A minibinder against an HTH hxlR-type domain-containing protein

The target is an HTH hxlR-type domain-containing protein from Armatimonadota.

Target sequence: MSENETTECGSKHLMKGVLLLQEKWVMLIVSQLLKGPCGFNELARKAEGVSATTLSQRLLLLEESGVVTKTIHSTMPPRTSYELTAVGQAIEPILKAIEHWSKEYLPEEKVCPLIDELKKEG

Starting binder sequence: PSPFERFIDLARRVAERMKDPEYRAFLEKKIDYYAKQGVVDDEFFNIALDLILSEVEDEEEKREFVRELKRLYAEIIRELEARQQ

Structure prediction before any mutation:
């Protein structure tokens, strides 16, 4: 008898990835950092509607997960920037796959209210 | 008390108003980190500002806290500049 642990959400490895990526703002943050290192204020502007506290909490989660590194620059005034690690760079194919899948299979007109809220006219 | 110590005290006082215990624990951890580092960077300043704007309900008190936070931040920066000269 093979023992297979079937969960409603898949393997424990899938669940680890889902639990991280499902956090609001996380995939947006990663997508911005794939374009290069980014300062805290720049990320806050790109993630319209995020509070500084929530953004900082999401970045700490990513840092503790090994996805980003934080640097406090000794500029005047001091400023913080974030950059993807090699682990974080490895997320890029996942984002590409989501994009391809949604382009191929999700109709633009069949949109749940959440997607409309995220777009907010643009 | 130095402008830095007053900045930290202000952040702690507002953080105590946060009802969500997970966010409050996160904020206390963040404030403690910066207190030990002896620095206020852009992230910490913006967290403190955001906290005042979201957790201080009285509009007059909110404006006074924002003004005080900005004044303390400017003074901290001026002290850093003076030490580098």

Nothing here has been assayed: every structure and every effect on binding is a computed prediction.

With binder Asp42 mutated to Pro and Asn46 to Tyr, the variant is predicted to fall far short of the parent sequence, meaning the best design so far. Asp42, early in helix 3, hydrogen-bonds to the backbone of target Pro78 and Thr80, and Asn46 bonds to target Asn41. The variant cannot be placed reliably on the target. Proline lacks a backbone NH and tyrosine is much bulkier than asparagine, so either could be responsible.

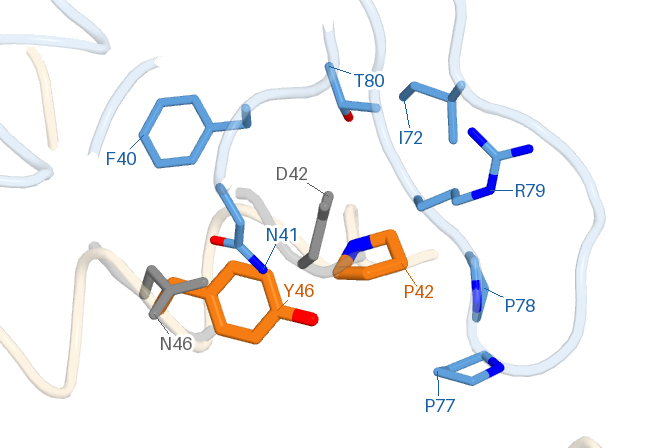
Asp42 to Pro and Asn46 to Tyr, laid onto the parent's pose near target Asn41, Pro78 and Thr80, with old side chains gray, new ones orange and target residues blue. Each close-up shows one of several predicted models, with close polar atoms joined by dashes; only those that persist from model to model count as bonds in the text.

For Asp42 to Glu with Ile77 to Val, the predicted outcome is a loss of affinity. Glu42 reaches the backbone of target Phe40, Asn41 and Thr80 but gives up the main-chain bond to Pro78. In helix 4, Ile77 rests against target Met76 and Pro77, whereas valine only grazes Pro77. Binder Tyr73 now meets that proline, but the new contacts do not appear to repay the losses.

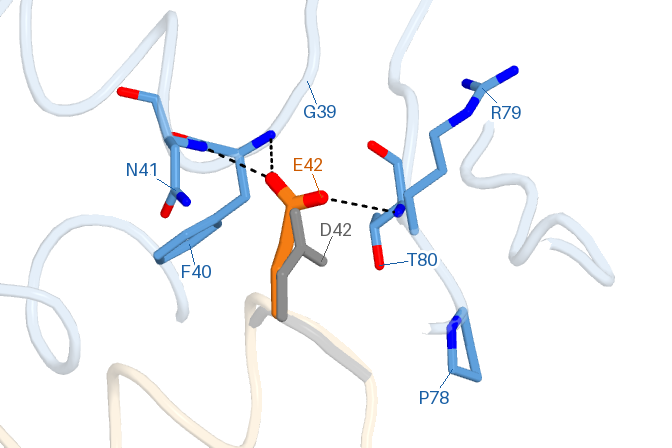
Asp42 to Glu beside target Phe40, Asn41, Pro78 and Thr80.

Phe26 to Tyr with Ile77 to Val is a predicted loss for binding. Phe26, in helix 2, lies across target Thr53, Ser56, Gln57 and Leu60. Tyrosine adds hydrogen bonds to Ser56 and the Gln57 backbone but leaves Thr53. Val77 again draws back from target Met76, so the hydroxyl cannot be judged separately.

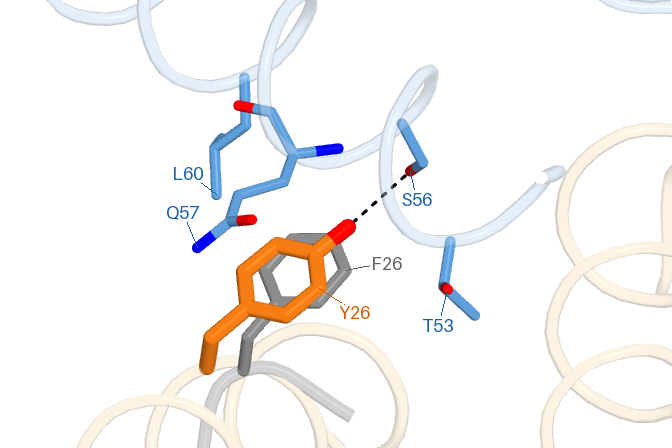
Phe26 to Tyr against target Thr53, Ser56, Gln57 and Leu60.

In predicted binding, the Asp41 to Gln variant is severely impaired. Binder Asp41, in the loop before helix 3, sits against target Pro78 and Arg79 and hydrogen-bonds to Thr80. Glutamine touches Ile72 and Pro78 instead, losing both Arg79 and the bond. A short carboxylate probably suits this site, close enough to accept the bond and complementary to the nearby arginine.

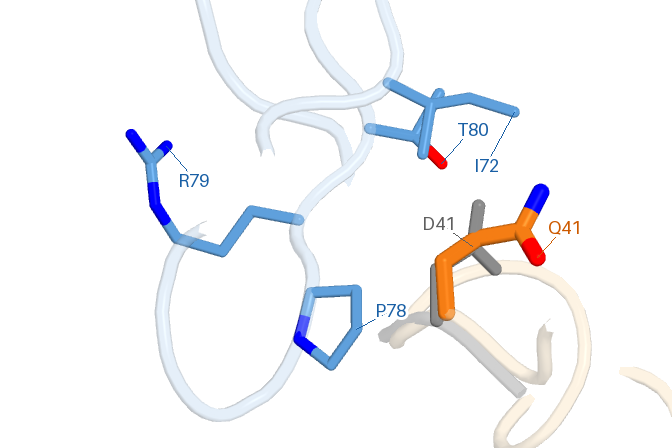
Asp41 to Gln among target Ile72, Pro78, Arg79 and Thr80.

The Lys29 to Arg variant is modelled as a binder equivalent to the parent sequence. Lys29, in helix 2, forms a salt bridge with target Glu64, while arginine only brushes Glu64 and Leu60. The retained positive charge may suffice, or the bridge may contribute little.

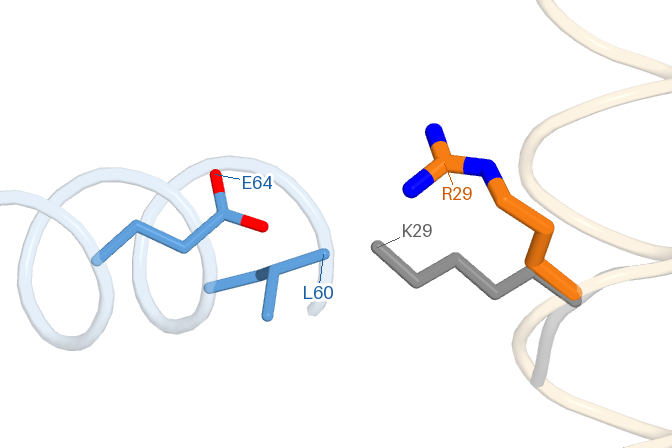
Lys29 to Arg near target Leu60 and Glu64.

The predicted effect of Tyr23 to Asp with Asp58 to Ser is favorable. Tyr23, in helix 2, hydrogen-bonds to target Thr54 and Gln57, whereas aspartate makes only glancing contact with Gln57. Binder position 58, in a loop, has no lasting target contact in either form. Elsewhere, binder Glu43 settles against target Ser56 and Tyr82, and binder Leu51 against Thr53. A small reseating of helix 3 may explain the gain, though neither mutation can be credited alone. Both are carried forward in the new parent sequence.

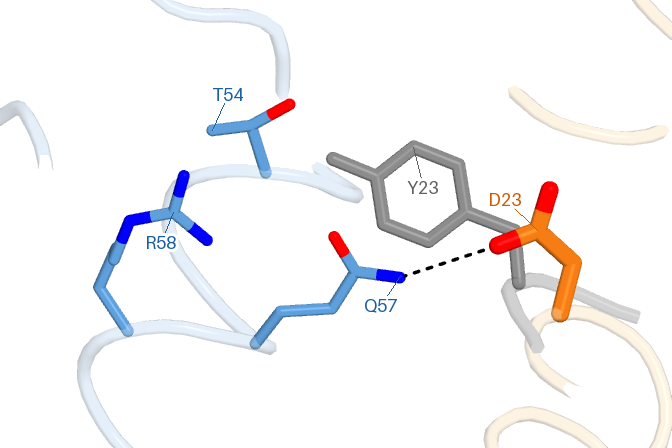
Tyr23 to Asp near target Thr54, Gln57 and Arg58.

With Asp41 mutated to Glu and Asp42 to Phe, the binder is predicted to underperform the parent sequence by a wide margin. Glu41 touches target Pro78 and Thr80 but loses the Thr80 hydrogen bond. Phe42 keeps the main-chain bond to Pro78, yet its ring cannot bond to the Thr80 backbone. Both leave Arg79, and binder Asn46 loses its bond to target Asn41. Larger residues appear to disrupt this closely fitted polar network.

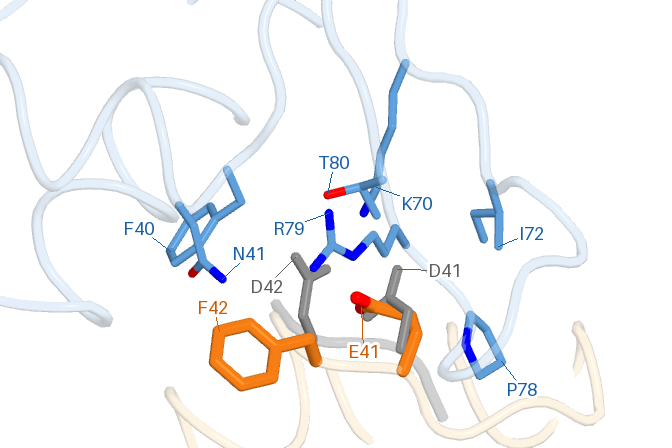
Asp41 to Glu and Asp42 to Phe around target Asn41, Pro78, Arg79 and Thr80.

For Phe26 to Ile, the prediction is a drop in affinity. Of the target surface that the ring covers, isoleucine retains only Gln57. Binder Leu27 and Lys30 pick up contacts in the same patch without making up the difference. Hydrophobicity alone seems insufficient, and the breadth of the ring probably matters.

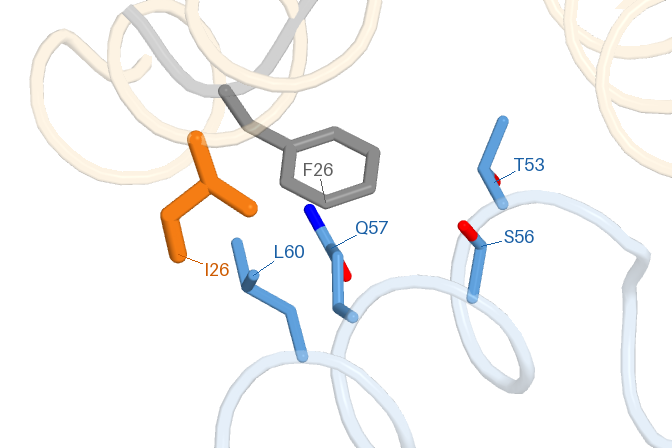
Phe26 to Ile against target Thr53, Ser56, Gln57 and Leu60.

Asp50 to Gly with Tyr73 to Ile is a large computed loss for binding. Asp50, in helix 3, hydrogen-bonds to both the side chain and backbone of target Thr53, while Tyr73, in helix 4, only skims target Pro77. Neither replacement stays in contact. Glycine removes the carboxylate and tends to loosen helices, making it the likelier cause, although the pair is not separated.

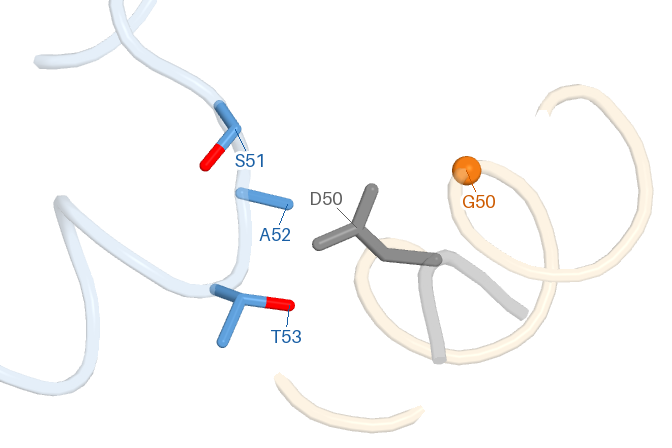
Asp50 to Gly beside target Ser51, Ala52 and Thr53.

As far as predicted binding goes, the Phe26 to Asn variant is impaired. The small amide makes only faint contact with target Gln57 and leaves Thr53, Ser56 and Leu60. As with isoleucine, lost surface coverage is the probable reason.

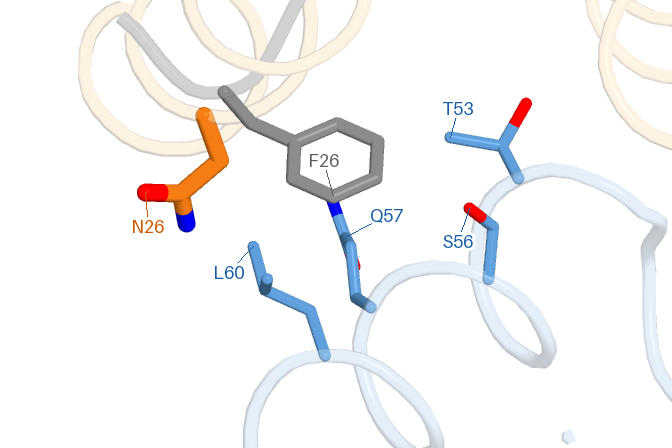
Phe26 to Asn near target Thr53, Ser56, Gln57 and Leu60.

The Tyr33 to Ser variant behaves in the model as a compromised binder. Tyr33, in helix 2, leans on target Ile72, which serine is too short to reach. The salt bridge from binder Lys29 to target Glu64 also disappears, and binder Glu43 fits less closely against target Ser56 and Tyr82. The ring may both cover a nonpolar spot and steady the binder's position.

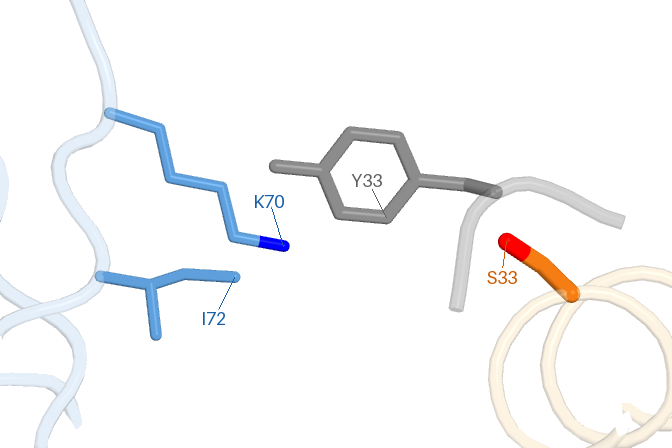
Tyr33 to Ser near target Lys70 and Ile72.

The computed effect of Asp42 to Tyr with Ile77 to Met is strongly detrimental. Tyr42 lies against target Pro77 and abandons the bonds to Pro78 and Thr80. Binder Asp41 and Asn46 also lose their hydrogen bonds. Met77 spreads across target Met76, Pro77 and Pro78, but this wider nonpolar contact does not appear to offset the broken polar network.

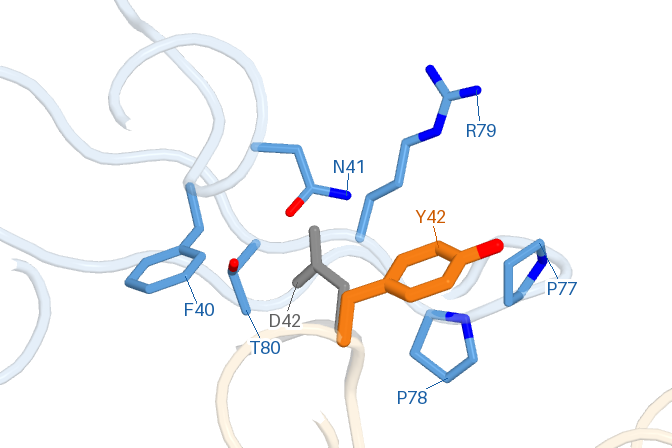
Asp42 to Tyr near target Asn41, Pro77, Pro78 and Thr80.

With Asp42 mutated to Asn and Ile47 to Met, the binder is expected to perform like the parent sequence. Asn42 preserves the bonds to target Pro78 and Thr80 and the contact with Arg79, and adds a bond to Asn41. In helix 3, Met47 keeps isoleucine's contact with target Ser56 and extends to Thr53. Unless the two mutations offset each other, size and hydrogen bonding matter more than charge at position 42.

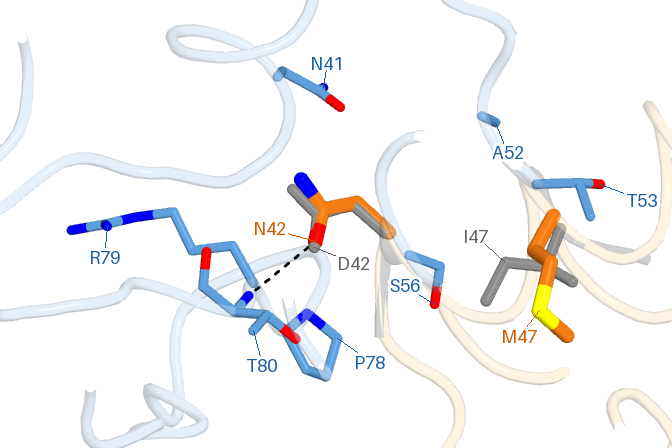
Asp42 to Asn and Ile47 to Met, with target Asn41, Thr53, Ser56, Pro78 and Thr80.

For Tyr33 to His with Asp42 to Leu, the predicted outcome is a steep loss of affinity. No dependable bound arrangement emerges, so the new contacts are unknown. Leucine is close to aspartate in shape but cannot make its side-chain hydrogen bond, and histidine offers target Ile72 a smaller, more polar ring. Either or both may contribute.

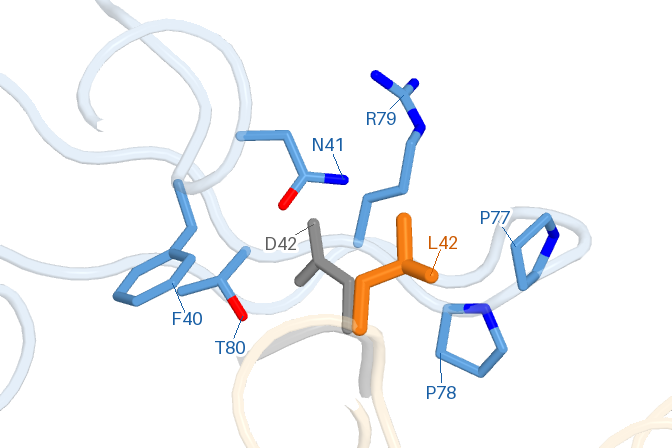
Asp42 to Leu near target Asn41, Pro78, Arg79 and Thr80.

Glu81 to Gln with Gln84 to Pro is predicted to be binding-neutral. Both parent residues touch target Met76 from the end of helix 4. Gln81 maintains that contact, while Pro84 lets it go. This edge of the interface seems permissive, perhaps because a proline so near the terminus has little helix left to disturb.

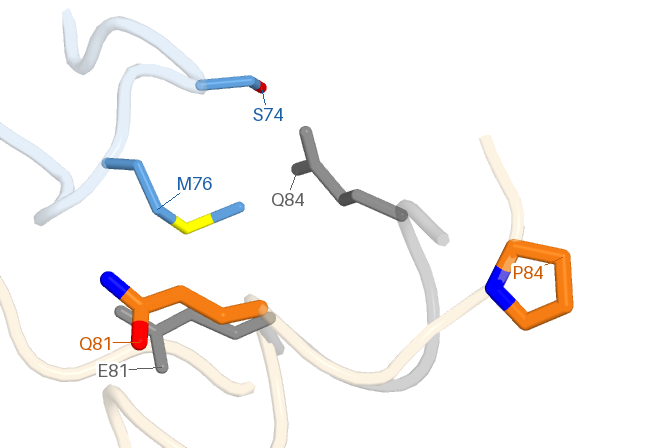
Glu81 to Gln and Gln84 to Pro near target Ser74 and Met76.

In computed binding, the Ile47 to Val variant is improved. Isoleucine rests against target Ser56, whereas valine, one carbon smaller, lightly touches Ala52, Thr53 and Ser56. The contacts do not readily explain the gain, and simple relief of crowding is doubtful because the longer methionine is tolerated alongside Asn42. Val47 is carried forward in the new parent sequence.

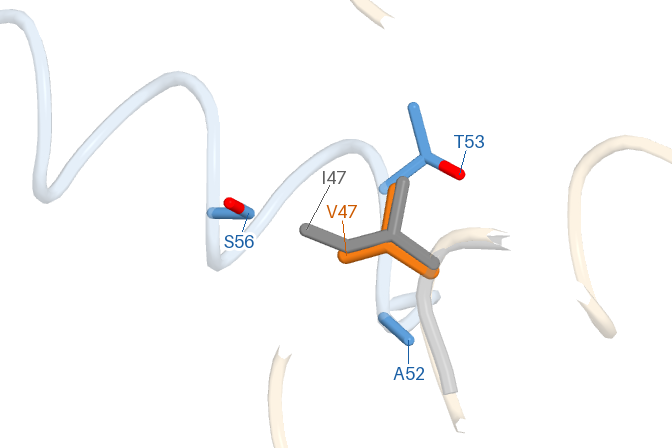
Ile47 to Val facing target Ala52, Thr53 and Ser56.

The Lys29 to Arg variant, now built on the Val47 parent, is predicted to be an equivalent binder. Here arginine does form the salt bridge with target Glu64 and also lies against Leu60. Since the fuller contact brings no advantage, the two basic residues appear interchangeable.

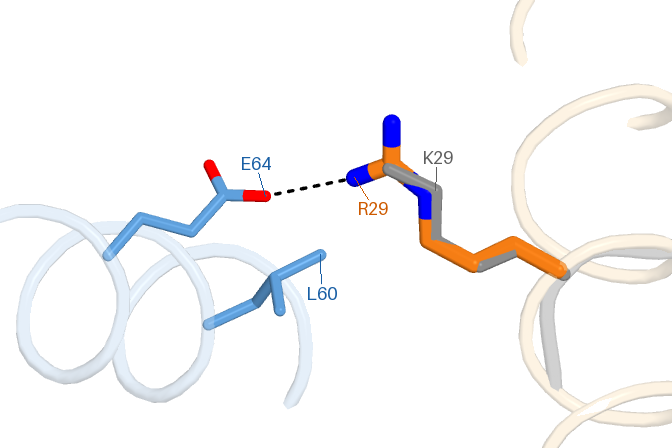
Lys29 to Arg beside target Leu60 and Glu64.

The modelled effect of Leu51 to Gln is neutral. In helix 3, leucine's nonpolar contact with target Thr53 gives way to a hydrogen bond with the same residue. Threonine offers both a methyl and a hydroxyl, which may be why either partner serves.

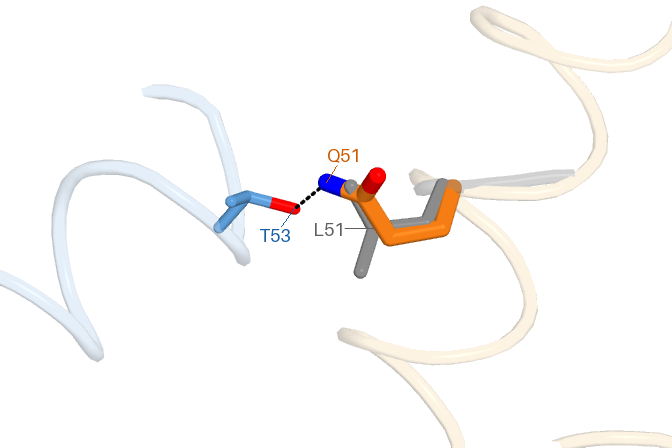
Leu51 to Gln beside target Thr53.

The best design overall carries Tyr23 to Asp, Ile47 to Val and Asp58 to Ser. It is predicted to bind far better than the starting design, with a confidently modelled interface.

Final binder sequence: PSPFERFIDLARRVAERMKDPEDRAFLEKKIDYYAKQGVVDDEFFNVALDLILSEVESEEEKREFVRELKRLYAEIIRELEARQQ

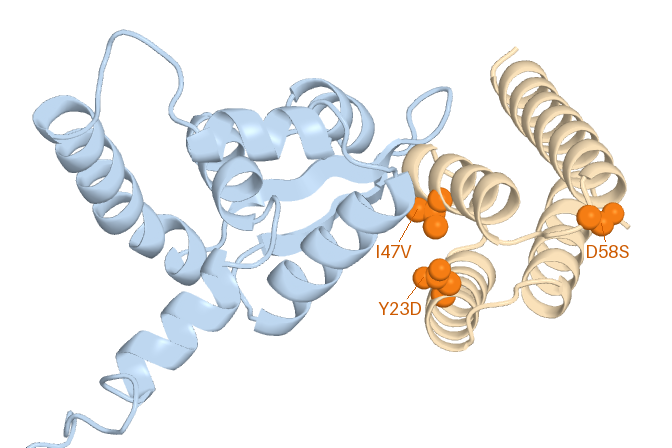
The final complex, with the target pale blue, the binder pale orange and the side chains that differ from the start shown as orange spheres.

The predictions favor a binder that meets target Pro78, Arg79 and Thr80 with short polar side chains: aspartate at position 41, and aspartate or possibly asparagine at 42. Every variant with a longer or nonpolar residue at these positions fares worse, though only Gln41 is tested alone. Nearby, the favored design keeps hydrogen bonds from binder Glu43 to target Ser56 and Tyr82, from Asn46 to target Asn41, and from Asp50 to target Thr53.

Along helix 2, the predictions favor broad rings, with Phe26 covering the target surface from Thr53 to Leu60 and Tyr33 resting on target Ile72. Valine is preferred to isoleucine at binder position 47, and Asp23 with Ser58 is favored as a pair. Position 29 accepts either lysine or arginine, and positions 51, 81 and 84 show some latitude. The changes to avoid are shrinking the rings at 26 and 33, enlarging residues 41 and 42 and, on evidence from paired mutations only, removing the Asp50 side chain or shortening Ile77.